# Designing a nanobody against an Orf172 DNA-binding domain protein

The target is a bacteriophage T5 Orf172 DNA-binding domain-containing protein from bacteria: MESGIYIVTLNNEASTSVNAHDPRIADRCIRVNRANCKIGKAKDLEARKKNYFTTFGEANVNFRILARLANIEVAETAIKAKLIHFRIRGTTGRPNEWLENIQAEEVIGVVLQTLKDLERMGRITIQSWGINTTNF

The starting binder is a nanobody: QVQLVESGGALVQPGGSLRLSCAASGFDVEFFRMRWYRQAPGKEREWVAGMGAFEGRTSYEDSVKGRFTISRDDARNTVYLQMNSLKPEDTAVYYCNVRAYGNYWGQGTQVTVSS

Here is the predicted structure of the unmutated complex.
């Protein structure tokens, strides 16, 4: 099984458009750099990782699997609710999935705490943790 | 609700040892960077030690390196600061800190190092 929850962080100091791969719209989109991160879900984690390499360049992307599980929709919904206040707002004022004003380490902690709580409630089953968590 | 409660502060002689405890509730200490700060009278609060999430890296302010050790007991949800070779300049209120859904502090515990 390769479905799960991941975090993406970036190495670039200079800001890059979240649509850098499409020059027609790149200048109109929000820009992100090493101060930002994104939480996501994927049914195919390896395929999702490659999409970030296309957009930002492989050297700039740190893609980290946080947990493997089947019920990724339930997990992502709960995680996003906890992080809503950190979402970047673009020129339209609508929140983007990329986060600001929070360190990636803190985001990871929020995600893992949320997943542990959901598992204790019986709402998800963690198949494996992507971080060294031998004592979970 | 996130809470941090420090304990273990005492009056000790120079060269003595103490272990401070920070009992946490509302979150699991394993998932977040835990920090100790201290504040001496008339001075700004200063960072002392930190421990990252999981098997996270420990780090220390230069003046306490080799004397202080931060540790964590995940089963008790408690963070410790072992303080050895205490000096009068270590006299301060010691605070536990976490950044989790916000920035949270305990009430502090007084350490006094005096003859």
């Amino acid at each position: 099984m390769e479905s799960g929850i991941y975090i993406v962080t970036l190495n670039n100091e200079a800001s890059t458009s979240v649509n850098a791969h499409d020059p027609r719209i790149a200048d109109r989109c929000i820009r992100v750099n090493r101060a930002n991160c994104k939480i996501g879900k994927a049914k195919d984690l390896e395929a999702r990782k490659k999409n970030y390499f296309t957009t930002f360049g492989e050297a700039n992307v740190n893609f980290r699997i946080l947990a493997r599980l089947a019920n990724i929709e339930v997990a992502e919904t709960a995680i996003k609710a906890k992080l809503i206040h950190f979402r970047i707002r673009g020129t339209t004022g609508r929140p983007n999935e990329w986060l600001e004003n929070i360190q990636a380490e803190e985001v990871i902690g929020v995600v893992l705490q949320t997943l542990k709580d959901l598992e204790r409630m019986g709402r998800i089953t963690i198949q494996s943790w992507g971080i060294n968590t031998t004592n979970f | 609700q996130v809470q941090l409660v420090e304990s273990g502060g005492a009056l000790v002689q120079p060269g003595g040892s103490l272990r401070l405890s920070c009992a946490a509730s509302g979150f699991d200490v394993e998932f977040f960077r835990m920090r100790w700060y201290r504040q001496a009278p008339g001075k700004e609060r200063e960072w002392v030690a930190g421990m990252g999430a999981f098997e996270g890296r420990t780090s220390y302010e230069d003046s306490v390196k080799g004397r202080f050790t931060i540790s964590r007991d995940d089963a008790r949800n408690t963070v410790y600061l072992q303080m050895n070779s205490l000096k009068p300049e270590d006299t301060a209120v010691y605070y536990c800190n976490v950044r989790a859904y916000g920035n949270y502090w305990g009430q502090g515990t007084q350490v006094t190092v005096s003859s």

The site combines a helical surface, including target Lys82 and the stretch from Glu105 to Gln113, with a loop ending at target Phe136. The binder approaches through its hypervariable loops, CDR1 to CDR3, and is numbered sequentially rather than by an antibody scheme. All structures and verdicts on binding here come from computation, not measurement. Each design is built on and compared with the incumbent, the best design so far.

1. With arginine in place of Gly52 in CDR2, predicted binding is unchanged. Glycine only grazes target Glu105, whereas arginine forms a salt bridge with it and rests against target Phe136. Burying charges costs them their surrounding water, which may cancel the gain. The starting design remains the incumbent.

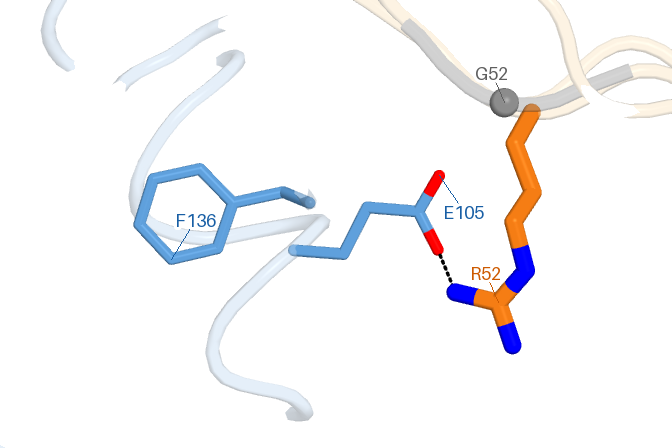
Arginine in place of Gly52 near Glu105 and Phe136, with the old side chain gray, the new one orange and target residues blue. Each close-up shows one of several predicted models, with close polar atoms joined by dashes; only those that persist from model to model count as bonds in the text.

2. Tyrosine in place of Arg33 in CDR1 is expected to reduce affinity. Both side chains lie against target Glu105, but only arginine can form a salt bridge with it. Positive charge therefore seems to matter here, and Arg33 stays.

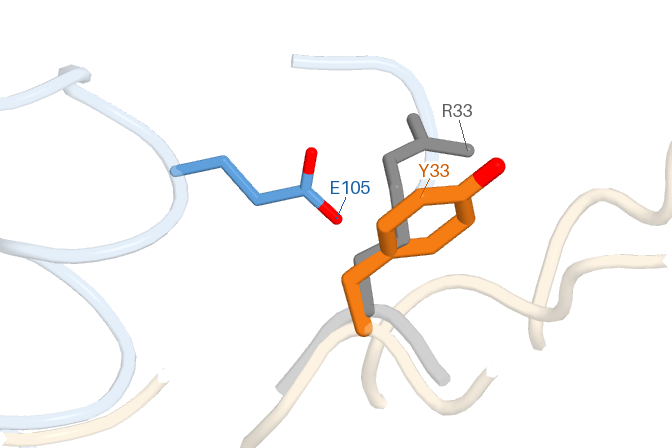
Tyrosine in place of Arg33, beside target Glu105.

3. Methionine in place of Glu30 and tyrosine in place of Phe32, both in CDR1, give a design that ranks worse. Position 30 stays at the fringe of target Phe136. Tyr32 keeps the old ring's contacts with target Gly109 and Gln113 but loses Val110, while binder Arg99 gains a salt bridge with target Glu106. The added hydroxyl may suit this partly nonpolar surface poorly, although neither change is tested alone. Both are dropped.

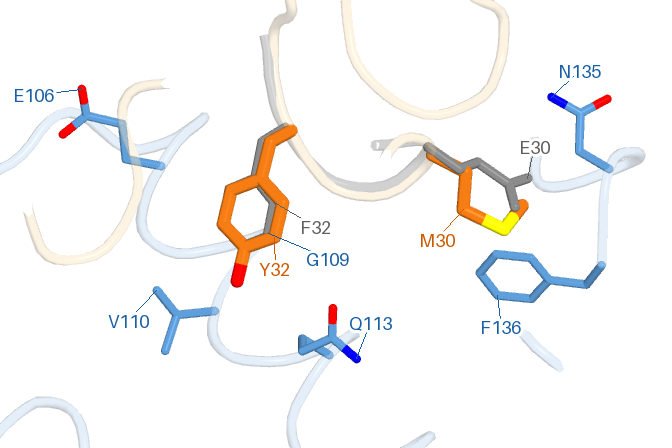
Tyrosine in place of Phe32 and methionine in place of Glu30, with target Gly109, Val110, Gln113 and Phe136.

4. Arginine in place of Gly52, now with leucine in place of Phe54 in CDR2, is predicted to stabilize the complex. Leucine meets target Leu112, Ile131, Thr133 and Phe136, just as phenylalanine does, and Arg52 hardly reaches target Glu105. Binder Asp28 loses its salt bridge to target Lys116, and binder Arg99 its packing against target Glu106, so the contacts do not explain the gain. Since Arg52 alone is neutral, a better fit of leucine in this hydrophobic patch is plausible, though the changes may act together. This design becomes the incumbent.

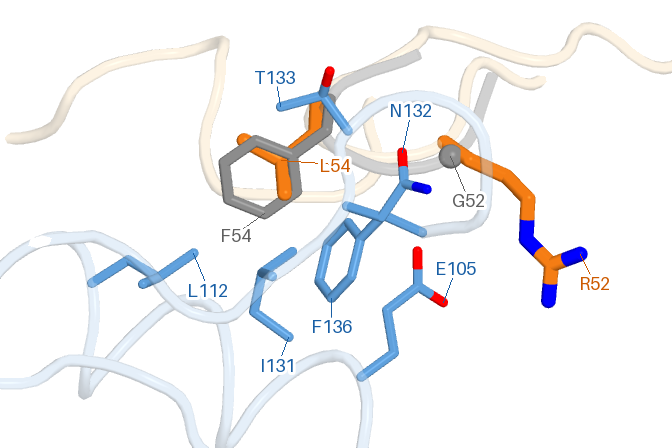
Leucine in place of Phe54 and arginine in place of Gly52, with target Glu105, Leu112, Ile131, Thr133 and Phe136.

5. Asparagine in place of Asp28 in CDR1 ranks about the same. It preserves the packing and hydrogen bonds with target Gln113, including the backbone bond, which suggests that negative charge is dispensable here. Elsewhere, binder Ala53 settles against target Glu105 and binder Leu54 slips off target Phe136. The incumbent keeps Asp28.

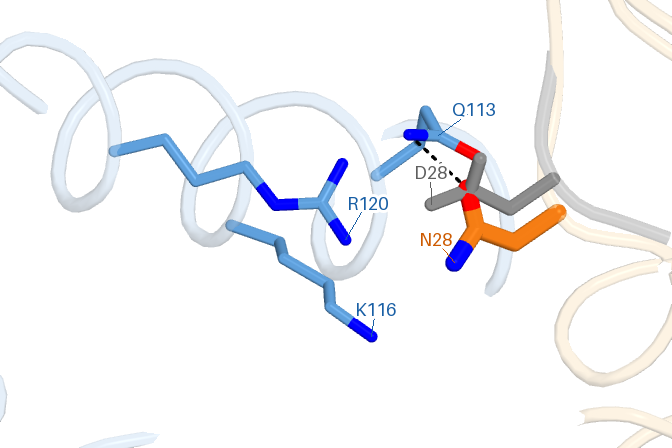
Asparagine in place of Asp28, near target Gln113, Lys116 and Arg120.

6. With isoleucine in place of Phe32 in CDR1 and methionine in place of Arg99 in CDR3, predicted binding is sharply reduced. The smaller Ile32 retains target Gly109 but loses Val110 and Gln113. Uncharged Met99 gives up the incumbent's salt bridge to target Glu106 and only skims that residue and target Phe86. Binder Arg35 pairs with Glu106 instead and binder Arg52 leans against target Glu105, apparently without making up the loss. Either change could be responsible, and neither is kept.

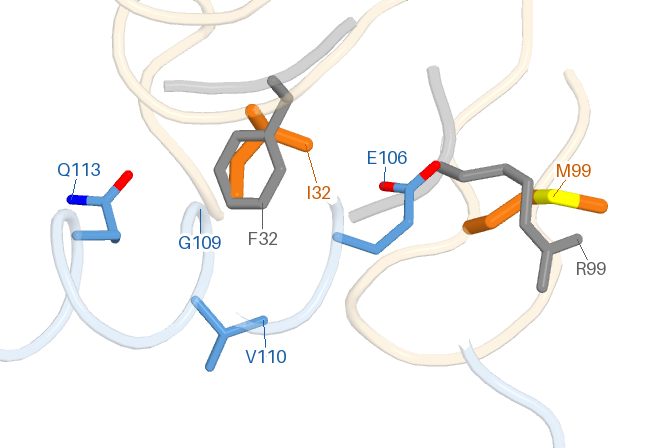
Isoleucine in place of Phe32 and methionine in place of Arg99, with target Glu106, Gly109, Val110 and Gln113.

7. Asparagine in place of Asp28 in CDR1, together with asparagine in place of Gly102 in CDR3, ranks far worse. The complex cannot be modelled reliably, so the new contacts are unknown. Asn28 alone is tolerated in design 5, which points to Asn102 or the combination. Gly102 sits at the edge of target Glu106, and the loop may need its small size or backbone freedom. The incumbent stands.

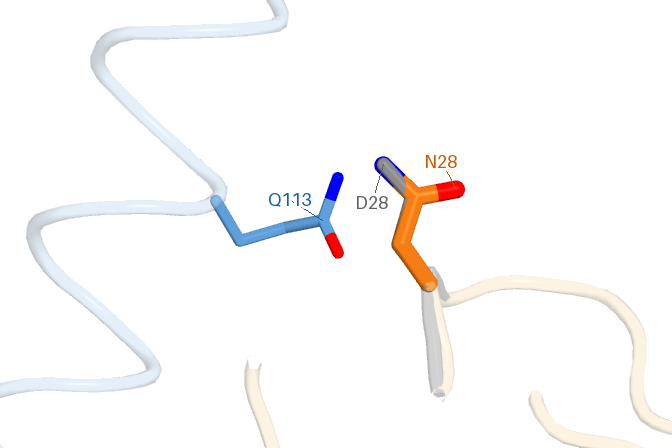
Asparagine in place of Asp28 near target Gln113, with the variant laid onto the earlier design's pose.

8. Asparagine in place of Glu55 in CDR2 leaves expected affinity about the same. Glutamate brushes target Phe136, and asparagine brushes both Phe136 and Asn135; binder Ala53 also gains contact with target Glu105. Position 55 seems too peripheral for its charge to matter, and the change is not adopted.

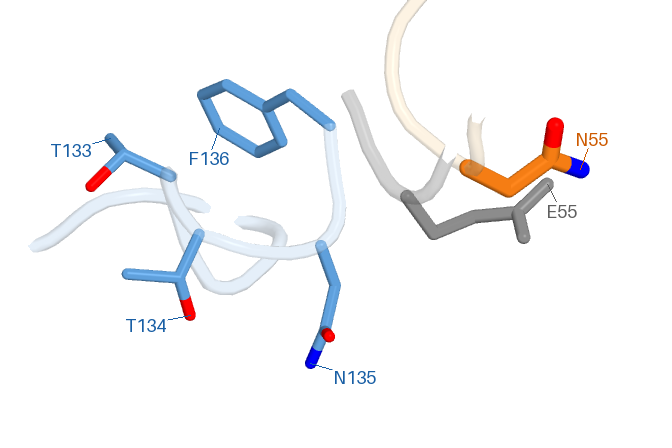
Asparagine in place of Glu55, near target Asn135 and Phe136.

9. Isoleucine in place of Glu30 in CDR1 is expected to enhance affinity. Glutamate has no lasting contact with the target, whereas isoleucine nestles against target Phe136, and binder Arg99 recovers its packing against target Glu106. A nonpolar side chain is a natural neighbor for an aromatic ring, and removing a negative charge near the target's C-terminus may also help. Ile30 joins the incumbent.

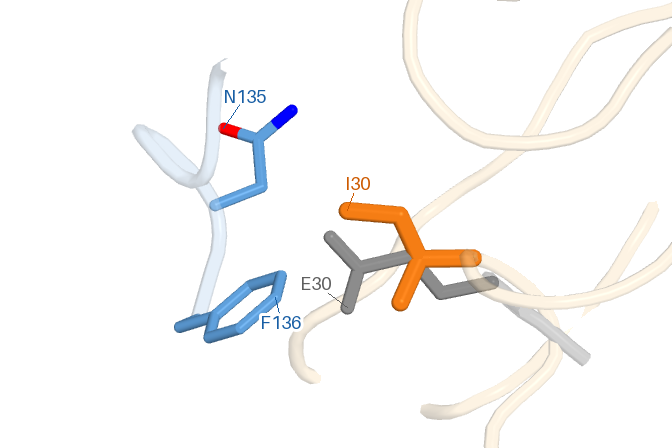
Isoleucine in place of Glu30, beside target Asn135 and Phe136.

10. Tyrosine in place of Leu54 in CDR2 is predicted to destabilize the complex. It keeps target Leu112 and Ile131 and even adds Ile108, so touching more residues is no guarantee of improvement. A rigid ring with a polar tip may fit this hydrophobic patch less well than leucine, consistent with the gain when Phe54 is replaced in design 4. Leu54 stays.

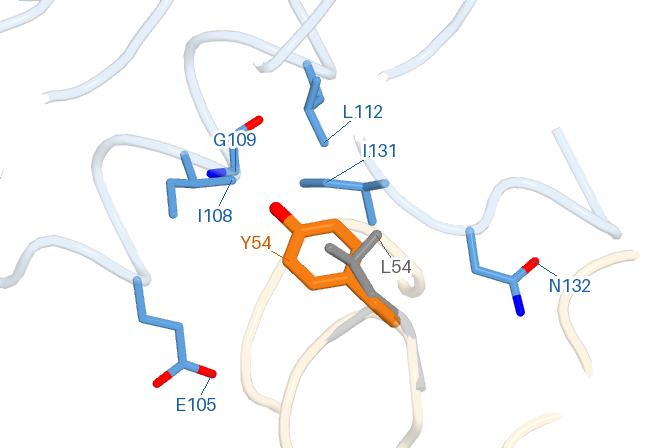
Tyrosine in place of Leu54, among target Ile108, Leu112 and Ile131.

11. With tryptophan in place of Tyr101 in CDR3, predicted binding is improved. The larger ring system retains target Lys82 and Val110 and extends to Gln113, probably covering more of the helical surface. Binder Arg33 loses its close packing against target Glu105 but keeps the salt bridge. This design is the new incumbent.

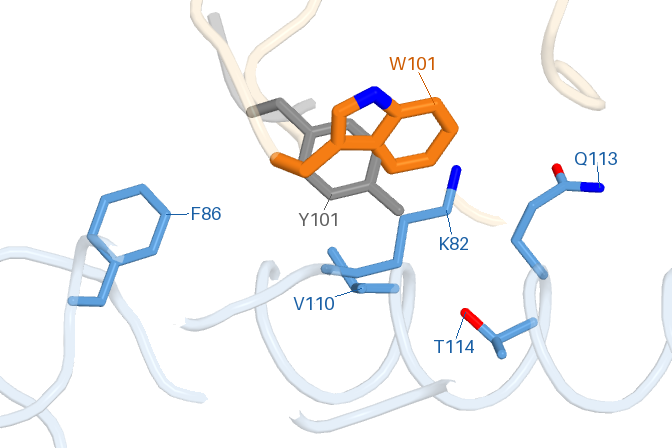
Tryptophan in place of Tyr101, with target Lys82, Val110 and Gln113.

12. Tyrosine in place of Phe27 and glycine in place of Asp28, both in CDR1, are expected to reduce affinity greatly. No trustworthy binding geometry emerges. In the incumbent, Phe27 is only marginally near target Gln113, while Asp28 lies against it, makes a backbone hydrogen bond to it and forms a salt bridge with target Arg120. Glycine removes that side chain and may loosen the loop, but Tyr27 could also contribute. Both changes are discarded.

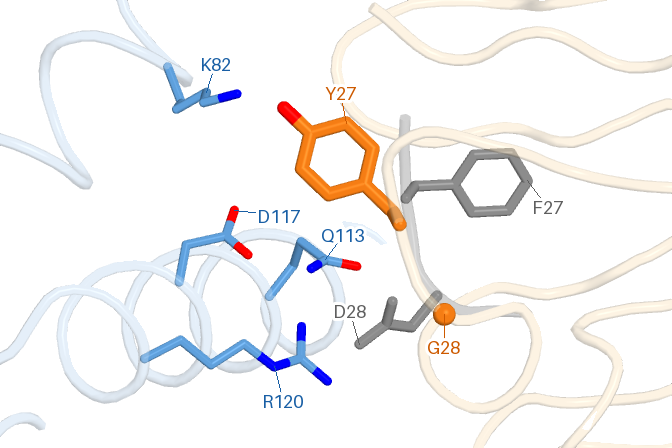
Glycine in place of Asp28 and tyrosine in place of Phe27 near target Gln113 and Arg120, with the variant laid onto the earlier design's pose.

13. Isoleucine in place of Leu54 in CDR2 makes no clear difference to the ranking. In this comparison leucine touches target Leu112 and Phe136, while isoleucine touches Ile131 and Phe136. The patch appears to accept either branched aliphatic shape, and the incumbent keeps leucine.

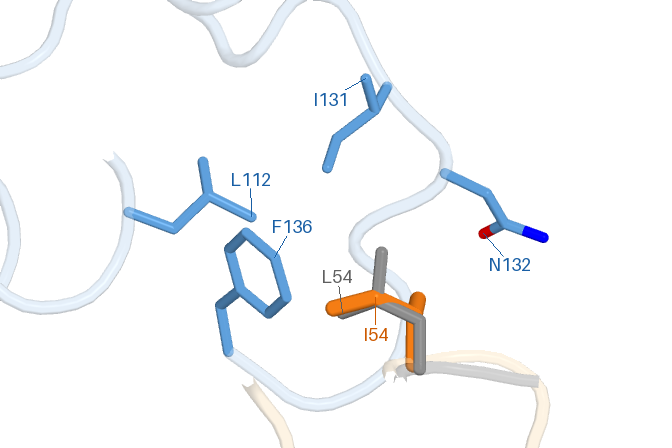
Isoleucine in place of Leu54, with target Leu112, Ile131 and Phe136.

14. Leucine in place of Ile30 in CDR1 leaves predicted binding unchanged. Ile30, which now lies against target Asn135, gives way to a side chain with no persistent target contact, while binder Arg33 regains its packing against target Glu105. The benefit in design 9 may thus owe more to replacing glutamate with a nonpolar residue than to any particular contact. Ile30 is retained.

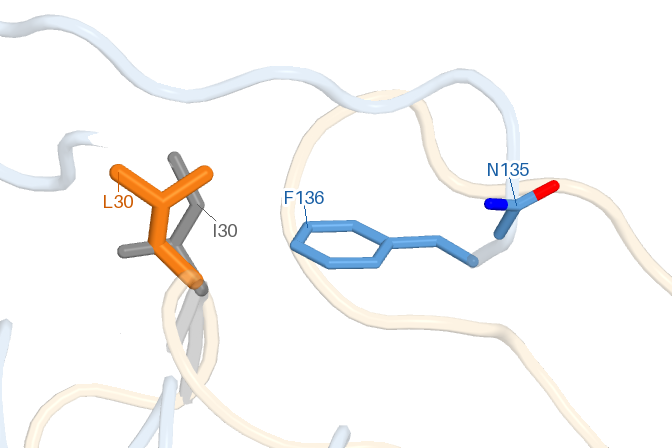
Leucine in place of Ile30, near target Asn135 and Phe136.

15. Glycine in place of Glu55 in CDR2 ranks level with the incumbent. Neither residue engages the target consistently, although binder Arg33 again draws close to target Glu105. As in design 8, this side chain appears to contribute little, and the incumbent stands.

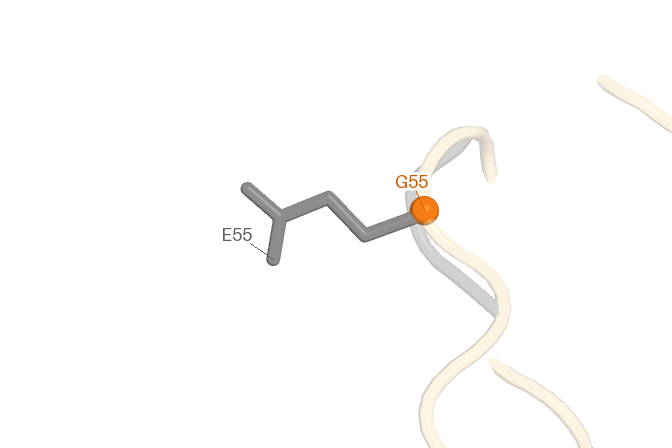
Glycine in place of Glu55, with no target residue close enough to be drawn.

The best overall is design 11, which carries Ile30, Arg52, Leu54 and Trp101. It ranks far better than the starting design, and its interface is predicted with confidence.

Its sequence is: QVQLVESGGALVQPGGSLRLSCAASGFDVIFFRMRWYRQAPGKEREWVAGMRALEGRTSYEDSVKGRFTISRDDARNTVYLQMNSLKPEDTAVYYCNVRAWGNYWGQGTQVTVSS

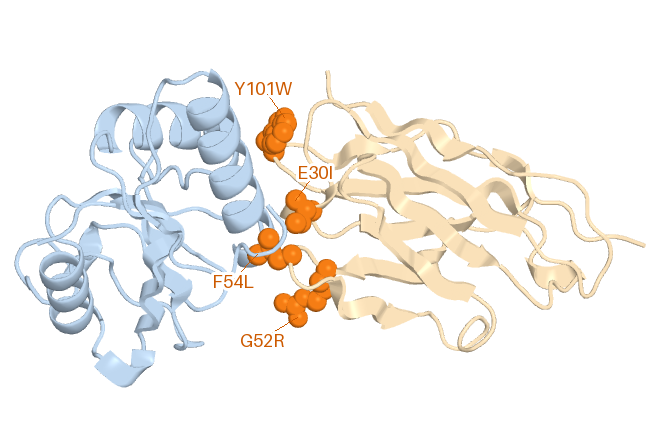
The whole final complex, with the target pale blue, the binder pale orange and the side chains that differ from the start as orange spheres.

For this target, the predictions favor aromatic binder residues over the helical surface: Phe32 across target Gly109, Val110 and Gln113, and Trp101 across target Lys82, Val110 and Gln113. Binder Phe31, never varied, spans target Leu112, Gln113, Lys116 and Phe136. They also favor positive charge facing the target's glutamates, clearly for binder Arg33 at Glu105 and more tentatively for binder Arg99 at Glu106.

Toward the target's terminal loop, the predictions favor leucine or isoleucine at binder positions 54 and 30. Aspartate or asparagine at binder position 28 maintains the hydrogen bonding to target Gln113. Binder position 55 is tolerant, and Arg52 shows no benefit alone.

The predictions argue against tyrosine at binder positions 33 and 54. They also advise caution in replacing binder Phe27, Phe32, Arg99 or Gly102, or reducing Asp28 to glycine, although each of those changes fares badly as part of a pair and is never tested alone.